Side-chain replacements in a nanobody against an FeS cluster biogenesis protein

The target is an FeS cluster biogenesis domain-containing protein from Bacillales, or one domain of it: MEIEITKAASEKIAEKIKSDTGYLKLKYDTEGTGCVLNGVPILWYVEAAEEEDKLIETNDRPILVETSKTVFYDKKLKIDFSESARTFQLKSPGQTINGRMNFKNMVK

The starting binder is a nanobody, with residues numbered sequentially along the chain: EVKLVESGGGLVQPGGSLRLSCAASGSTSSIYRMGWYRQTPGKQRDLVADINIKGSAKYGDSVKGRFTISRDNTKNTVYLQMNSLKPEDTAVYYCYGISLNSGIYWGQGTQVTVSS

Predicted starting complex, target first:
Amino acid sequence: MEIEITKAASEKIAEKIKSDTGYLKLKYDTEGTGCVLNGVPILWYVEAAEEEDKLIETNDRPILVETSKTVFYDKKLKIDFSESARTFQLKSPGQTINGRMNFKNMVK
Amino acid sequence: EVKLVESGGGLVQPGGSLRLSCAASGSTSSIYRMGWYRQTPGKQRDLVADINIKGSAKYGDSVKGRFTISRDNTKNTVYLQMNSLKPEDTAVYYCYGISLNSGIYWGQGTQVTVSS
């Protein structure tokens, strides 16, 4: 799995976090759907990694991904921020996976 | 495969000090974040402190101001200076770490006992 963070996304993440004491996490949220095949990617900033997490190196800060959920993503991913839509986006080559990816900062 | 080895635990009087260390071996890859959790019998592990590769540290509320975490990236070693120790600090202290493109590693634990 290969994840790129665009400059726009990197700068927006830095604006939304208060310190560099946590982890960026790509969360595959299935609570709203009840089905792992229909999960929604969400961008979290968390205090601690969980046992199922793997820390993925990127061109920017590293990002946690749930090991059991990597099969639901494409091999190459891009995290971007749209200034016009004022939202994060998760993309792959040739498609937008989540054009309105929520960001949740769980670190005070 | 990364292996974490703790040292420096022991018995100390209230108000005393201890210095824990944890060395990572088995890989030359950078350990992105290293730190310490502690556990008393019957309770969950609580964060004591951790520090990322850039030197940004965080502390649990109960130890802030008394404990100091530091790291030596050339040795992949983290240190925990514990001052003004209280009986409530009695626990097994576990080193943990997370490396790039990998998961979480745990040490075997070292006992710290604060008692008269």

All structures here are computer models, and all binding outcomes are predictions drawn from them.

The first step puts isoleucine in place of Ser99, a CDR3 residue that only grazes target Leu55. The replacement is predicted to reduce affinity and is dropped. Ile99 also just grazes Leu55. Binder Asn101 gains a hydrogen bond to target Glu57, but binder Ser102 loses its backbone bond with Leu55 and binder Ile104 leaves target Glu50, suggesting an indirect effect on the loop.

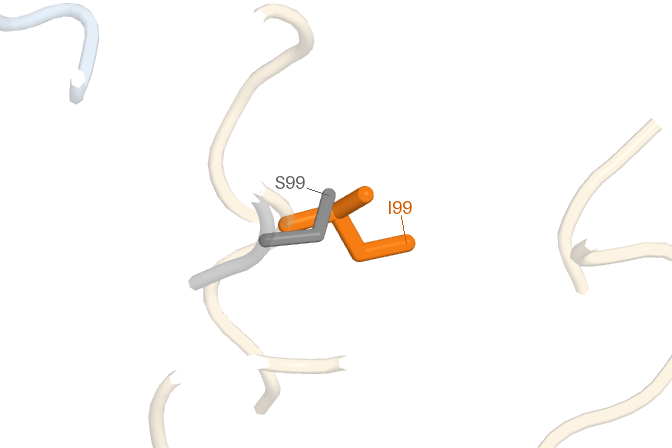
Isoleucine (orange) in place of Ser99 (gray), with no target residue, otherwise blue, near enough to draw. These views use one predicted model apiece and draw its polar contacts as dashes; the description keeps to bonds found in a majority of the models.

Next come histidine in place of Arg33 in CDR1 and threonine in place of Ala57 in CDR2. The arginine hydrogen-bonds to the target's Thr21 and Gly22 backbone and both bonds to and packs against Tyr23; the alanine brushes Thr21. With this pair, predicted engagement is worse than for the running best. No reliable pose emerges, and neither replacement can be singled out.

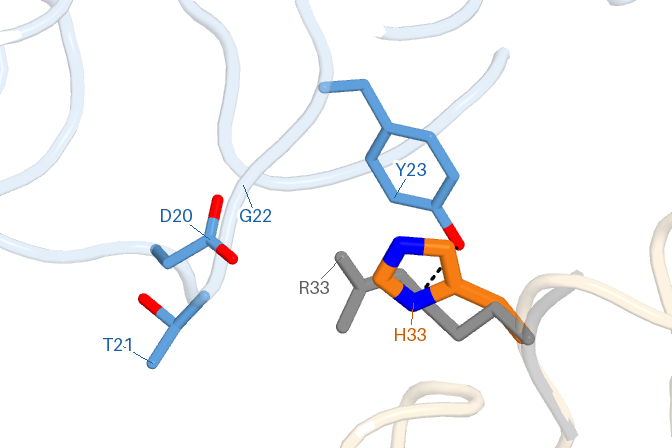
Histidine in place of Arg33, beside target Asp20, Thr21, Gly22 and Tyr23.

Alanine in place of Arg33 cuts the same side chain back to a methyl group. Predicted binding is higher, and this becomes the running best. Ala33 hardly reaches target Tyr23, and binder Ile104 leaves Glu50, but binder Lys54 gains a salt bridge with target Asp20 and binder Asn101 a hydrogen bond to Glu57. Despite its hydrogen bonds, the long arginine may have kept other residues from settling.

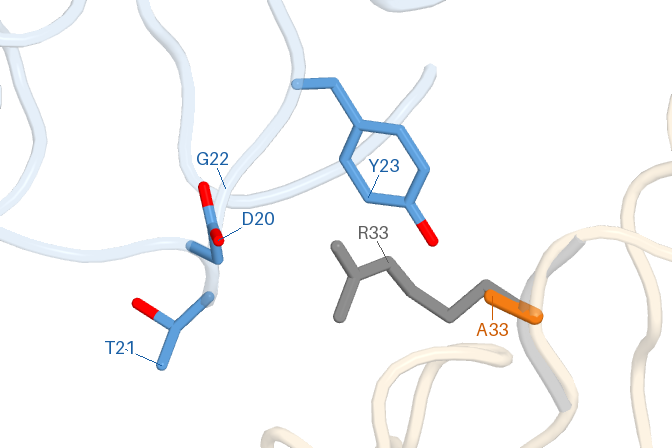
Alanine in place of Arg33, beside target Asp20, Thr21, Gly22 and Tyr23.

Threonine in place of Ala57, which brushes target Thr21, is now tried alone. The modelled complex is greatly destabilized. Thr57 keeps no steady target contact, and the binder's framework Trp106 loses its hydrogen bond to target Glu51. The branched side chain may shift how the nanobody sits.

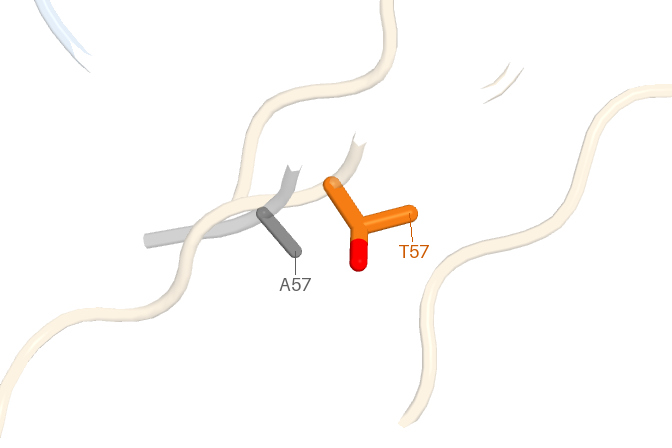
Threonine in place of Ala57, with no target residue near enough to draw.

The next step puts asparagine in place of neighbouring Ser56, which rests against target Thr21. The binder is predicted to perform like the running best, so serine stays. Asn56 packs against target Asp20 and hydrogen-bonds to its backbone, apparently an even trade.

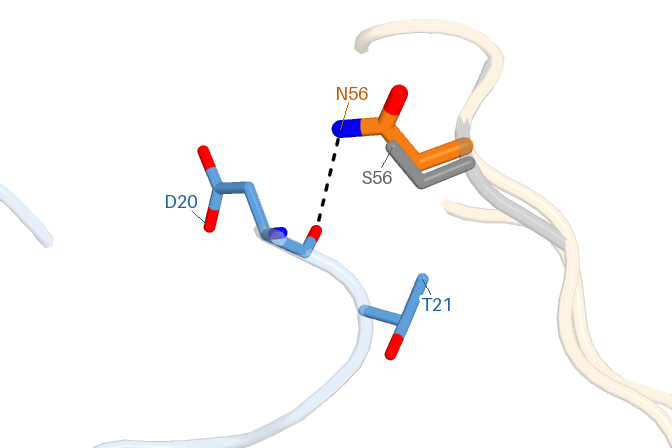
Asparagine in place of Ser56, near target Asp20 and Thr21.

Phenylalanine in place of Ile98 alters a CDR3 residue that packs against target Tyr23 and Leu55. The replacement is predicted to reduce affinity sharply. The model finds no dependable pose; a rigid ring may fit this hydrophobic spot poorly.

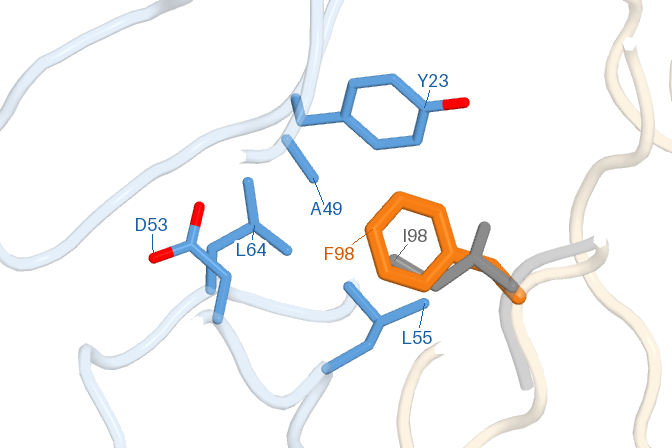
Phenylalanine in place of Ile98, among target Tyr23, Ala49, Asp53, Leu55 and Leu64.

Valine in place of Ile98 is then combined with phenylalanine in place of Ile104, a CDR3 residue lying against target Ala49. With both, predicted engagement is far worse than for the running best. Phe104 adds contacts with target Glu50 and Asp53, but Val98 keeps only Leu55, and binder Ser102 loses its backbone bond. Valine may be too short to reach Tyr23, though either replacement could be responsible.

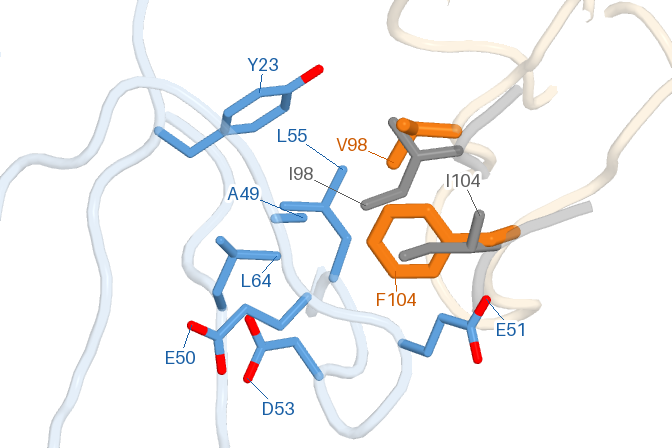
Valine in place of Ile98 and phenylalanine in place of Ile104, with target residues including Tyr23, Ala49, Glu50, Asp53 and Leu55.

Aspartate in place of Ile98 brings a charge to the position contacting target Tyr23 and Leu55. Predicted binding is much lower, with no trustworthy pose. Burying a carboxylate against hydrophobic side chains probably costs more in lost hydration than it recovers.

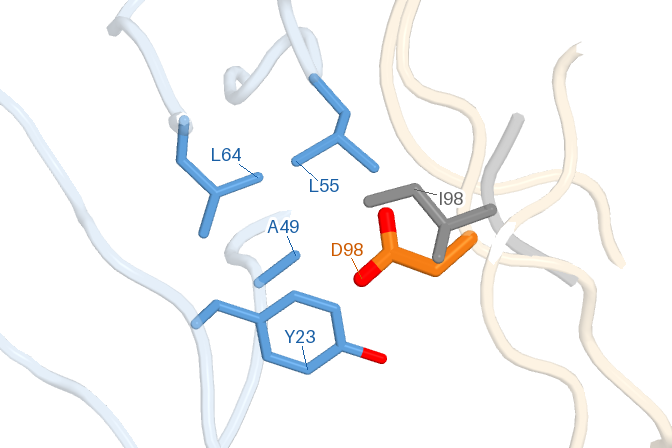
Aspartate in place of Ile98, laid onto the earlier design's pose near target Tyr23, Ala49, Leu55 and Leu64.

Tyrosine in place of Asn101 changes a CDR3 residue that pairs backbone to backbone with target Leu55 and hydrogen-bonds to both the backbone and side chain of Glu57. The modelled complex is strongly destabilized, and its pose is uncertain. An aromatic ring probably cannot reproduce the compact amide's bonds to Glu57.

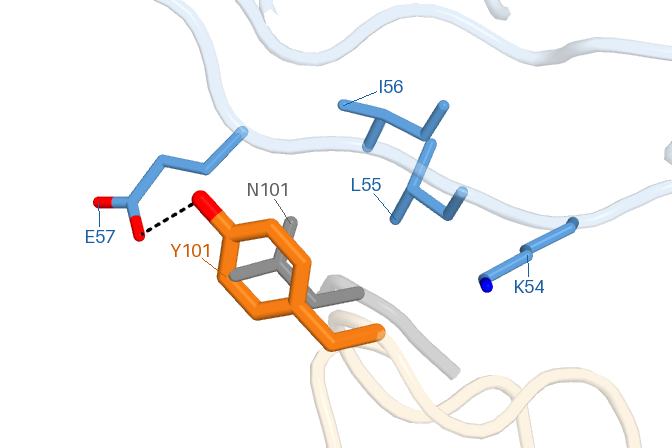
Tyrosine in place of Asn101, beside target Lys54, Leu55, Ile56 and Glu57.

In CDR2, histidine in place of Asp50 accompanies tryptophan in place of Ser56. The aspartate hydrogen-bonds to target Tyr23, and the serine rests against Thr21. The binder is predicted to underperform the running best. His50 keeps the Tyr23 bond, packs against that ring and bonds to the Thr21 backbone, while Trp56 covers Asp20 and Thr21. However, binder Lys58 loses its bonds to the backbone of target Thr21 and Glu47, perhaps displaced by the added bulk.

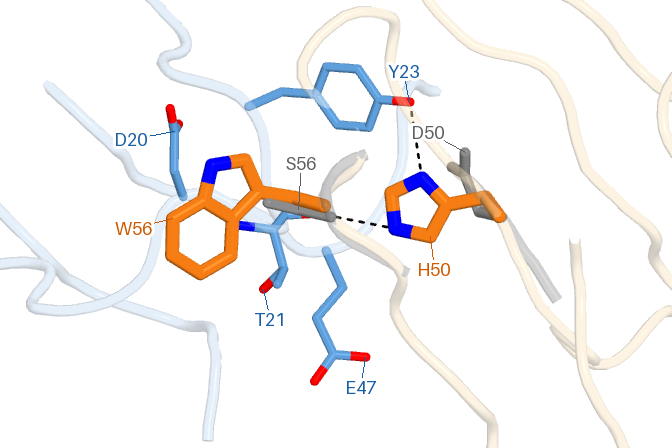
Histidine in place of Asp50 and tryptophan in place of Ser56, near target Asp20, Thr21, Tyr23 and Glu47.

Isoleucine in place of Ser99, which still grazes target Leu55, returns in the design carrying Ala33. The replacement is predicted to be neutral and is not kept. Ile99 adds no contact of its own, while binder Ile104 regains target Glu50. The Ser102 backbone bond survives this time, which may explain the difference from the first step.

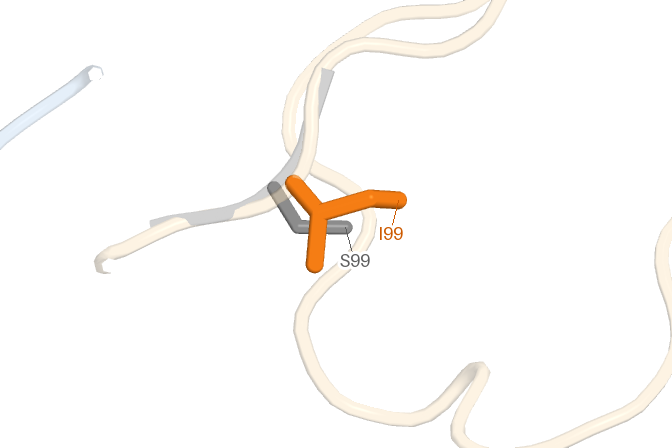
Isoleucine in place of Ser99, again with no target residue near enough to draw.

Glycine in place of the binder's Lys54 is paired with arginine in place of Gly103. The CDR2 lysine forms a salt bridge with target Asp20, and the CDR3 glycine brushes Asp53. With these replacements, predicted engagement is far worse, and no convincing pose appears. Loss of the charge pair, crowding of CDR3, or both could be the cause.

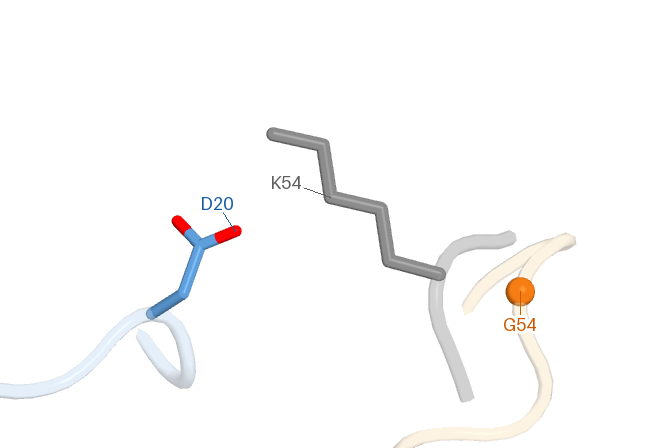
Glycine in place of binder Lys54, near target Asp20.

Tyrosine in place of binder Lys54 and tryptophan in place of Asn101 alter the partners of target Asp20 and Glu57, respectively. Predicted binding is lower. Tyr54 scarcely meets Asp20, though binder Ser56 now bonds to it. Trp101 keeps the Leu55 backbone bond and lies against target Lys54, Ile56 and Glu57, but the hydrogen bonds to Glu57 disappear, as does binder Ser102's backbone bond. Aromatic packing seems not to repay the lost polar contacts.

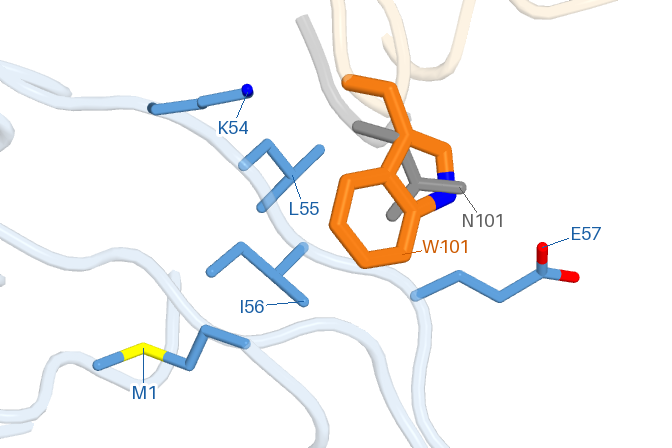
Tryptophan in place of Asn101, with target residues including Lys54, Leu55, Ile56 and Glu57.

Next are asparagine in place of Ser99 and arginine in place of Ser102. The former serine grazes target Leu55, and the latter pairs with its backbone. The modelled complex is severely destabilized and has no reliable pose. Arginine near the target's Lys54 might be repelled, but the two effects cannot be separated.

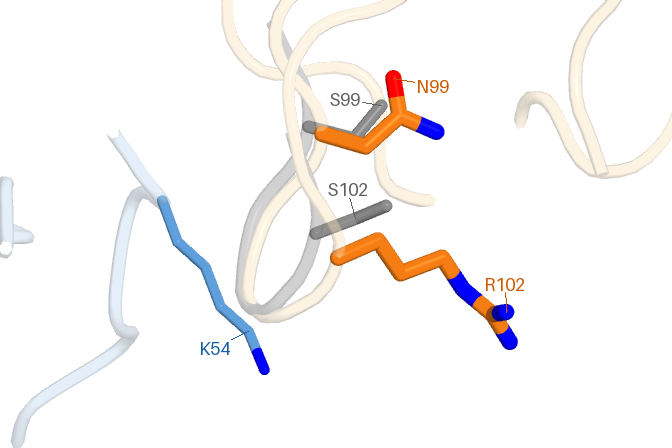
Asparagine in place of Ser99 and arginine in place of Ser102, near target Lys54.

In CDR1, arginine in place of Ser30 comes with proline in place of Ala33. The serine has no lasting target contact, and the alanine just reaches target Tyr23. The binder is predicted to fall far short of the running best, without a credible pose. Proline, which restricts the backbone and lacks an amide hydrogen, is a plausible but unproven cause.

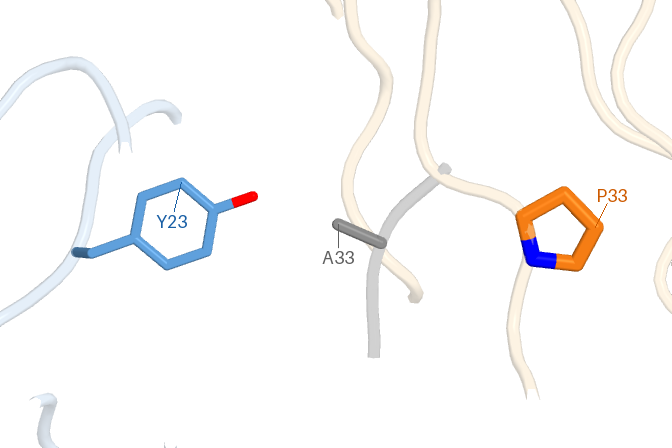
Proline in place of Ala33, laid onto the earlier design's pose beside target Tyr23.

Arginine in place of the noncontacting Ser30 is now combined with glycine in place of Ser102, the backbone partner of target Leu55. The pair is predicted to enhance affinity and becomes the running best. Arg30 forms a salt bridge with target Glu57, Gly102 preserves the backbone bond, and binder Ile104 regains Glu50. The new charge pair and a more pliable loop may both contribute. That Arg30 is tolerated here also points to proline as the problem in the previous step.

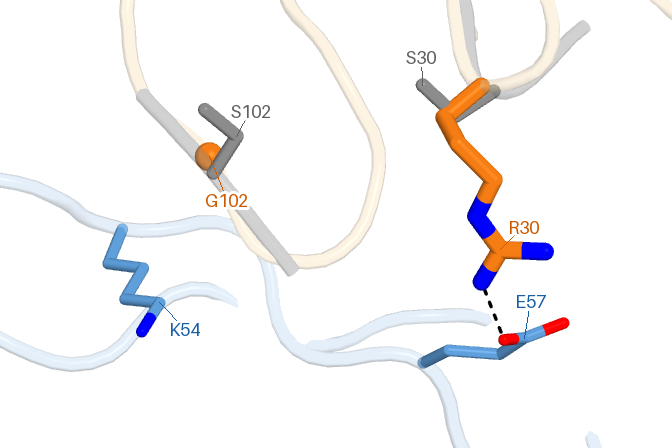
Arginine in place of Ser30 and glycine in place of Ser102, near target Lys54 and Glu57.

Leucine in place of Ile98 is tried with phenylalanine in place of Leu100. In CDR3, Ile98 contacts target Tyr23 and Leu55, while Leu100 contacts Leu55, Glu57 and Pro62. With both replacements, predicted engagement is better than for the running best, and they are kept. Leu98 adds target Ala49 and Leu64, Phe100 gives up Leu55 but retains Glu57 and Pro62, and binder Ala33 now packs against Tyr23. Leucine branches farther from the backbone and may fill the hydrophobic patch better, although the credit belongs to the pair.

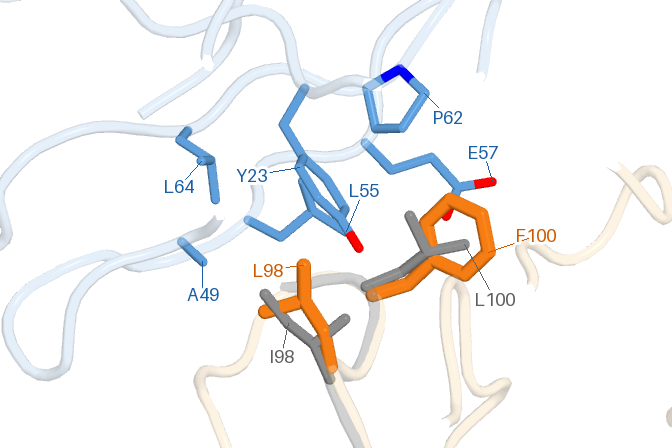
Leucine in place of Ile98 and phenylalanine in place of Leu100, among target Tyr23, Ala49, Leu55, Glu57, Pro62 and Leu64.

This design, carrying Arg30, Ala33, Leu98, Phe100 and Gly102, is the overall best. It has a confidently modelled interface and is predicted to bind far better than the starting nanobody: EVKLVESGGGLVQPGGSLRLSCAASGSTSRIYAMGWYRQTPGKQRDLVADINIKGSAKYGDSVKGRFTISRDNTKNTVYLQMNSLKPEDTAVYYCYGLSFNGGIYWGQGTQVTVSS

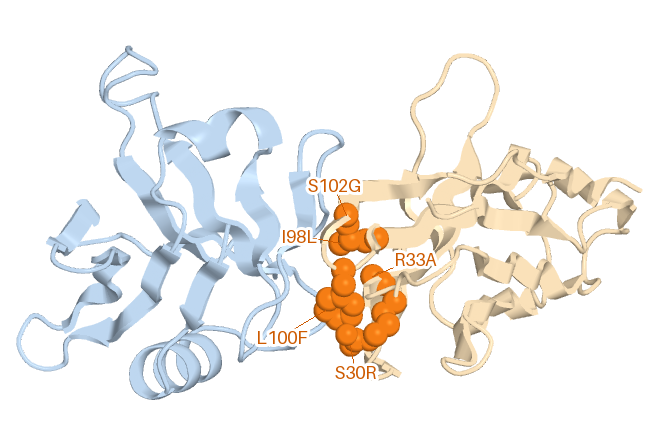
The final complex, with the target pale blue, the binder pale orange and side chains that differ from the start as orange spheres.

The predictions favor a binder that covers the target's hydrophobic Tyr23, Ala49, Leu55, Pro62 and Leu64 with closely fitted side chains: leucine at 98, aromatic rings at 32 and 100, isoleucine at 104 and a small alanine at 33. They also favor pairing with the Leu55 backbone through binder Asn101 and Gly102, and meeting target Glu57 with that asparagine and a positive charge at 30. Around this core, binder Asp50 bonds to target Tyr23, Asn52 and Lys58 hold the target backbone at Asp20, Thr21 and Glu47, and Trp106 bonds to Glu51.

The models disfavor phenylalanine or aspartate at binder position 98, threonine at 57 and aromatic residues at 101. On the less certain evidence of paired replacements, they also argue against valine at 98, proline at 33, arginine at 102 or 103, and removing binder Lys54. Added bulk tends to fare poorly when it costs the surrounding hydrogen bonds to the target's backbone.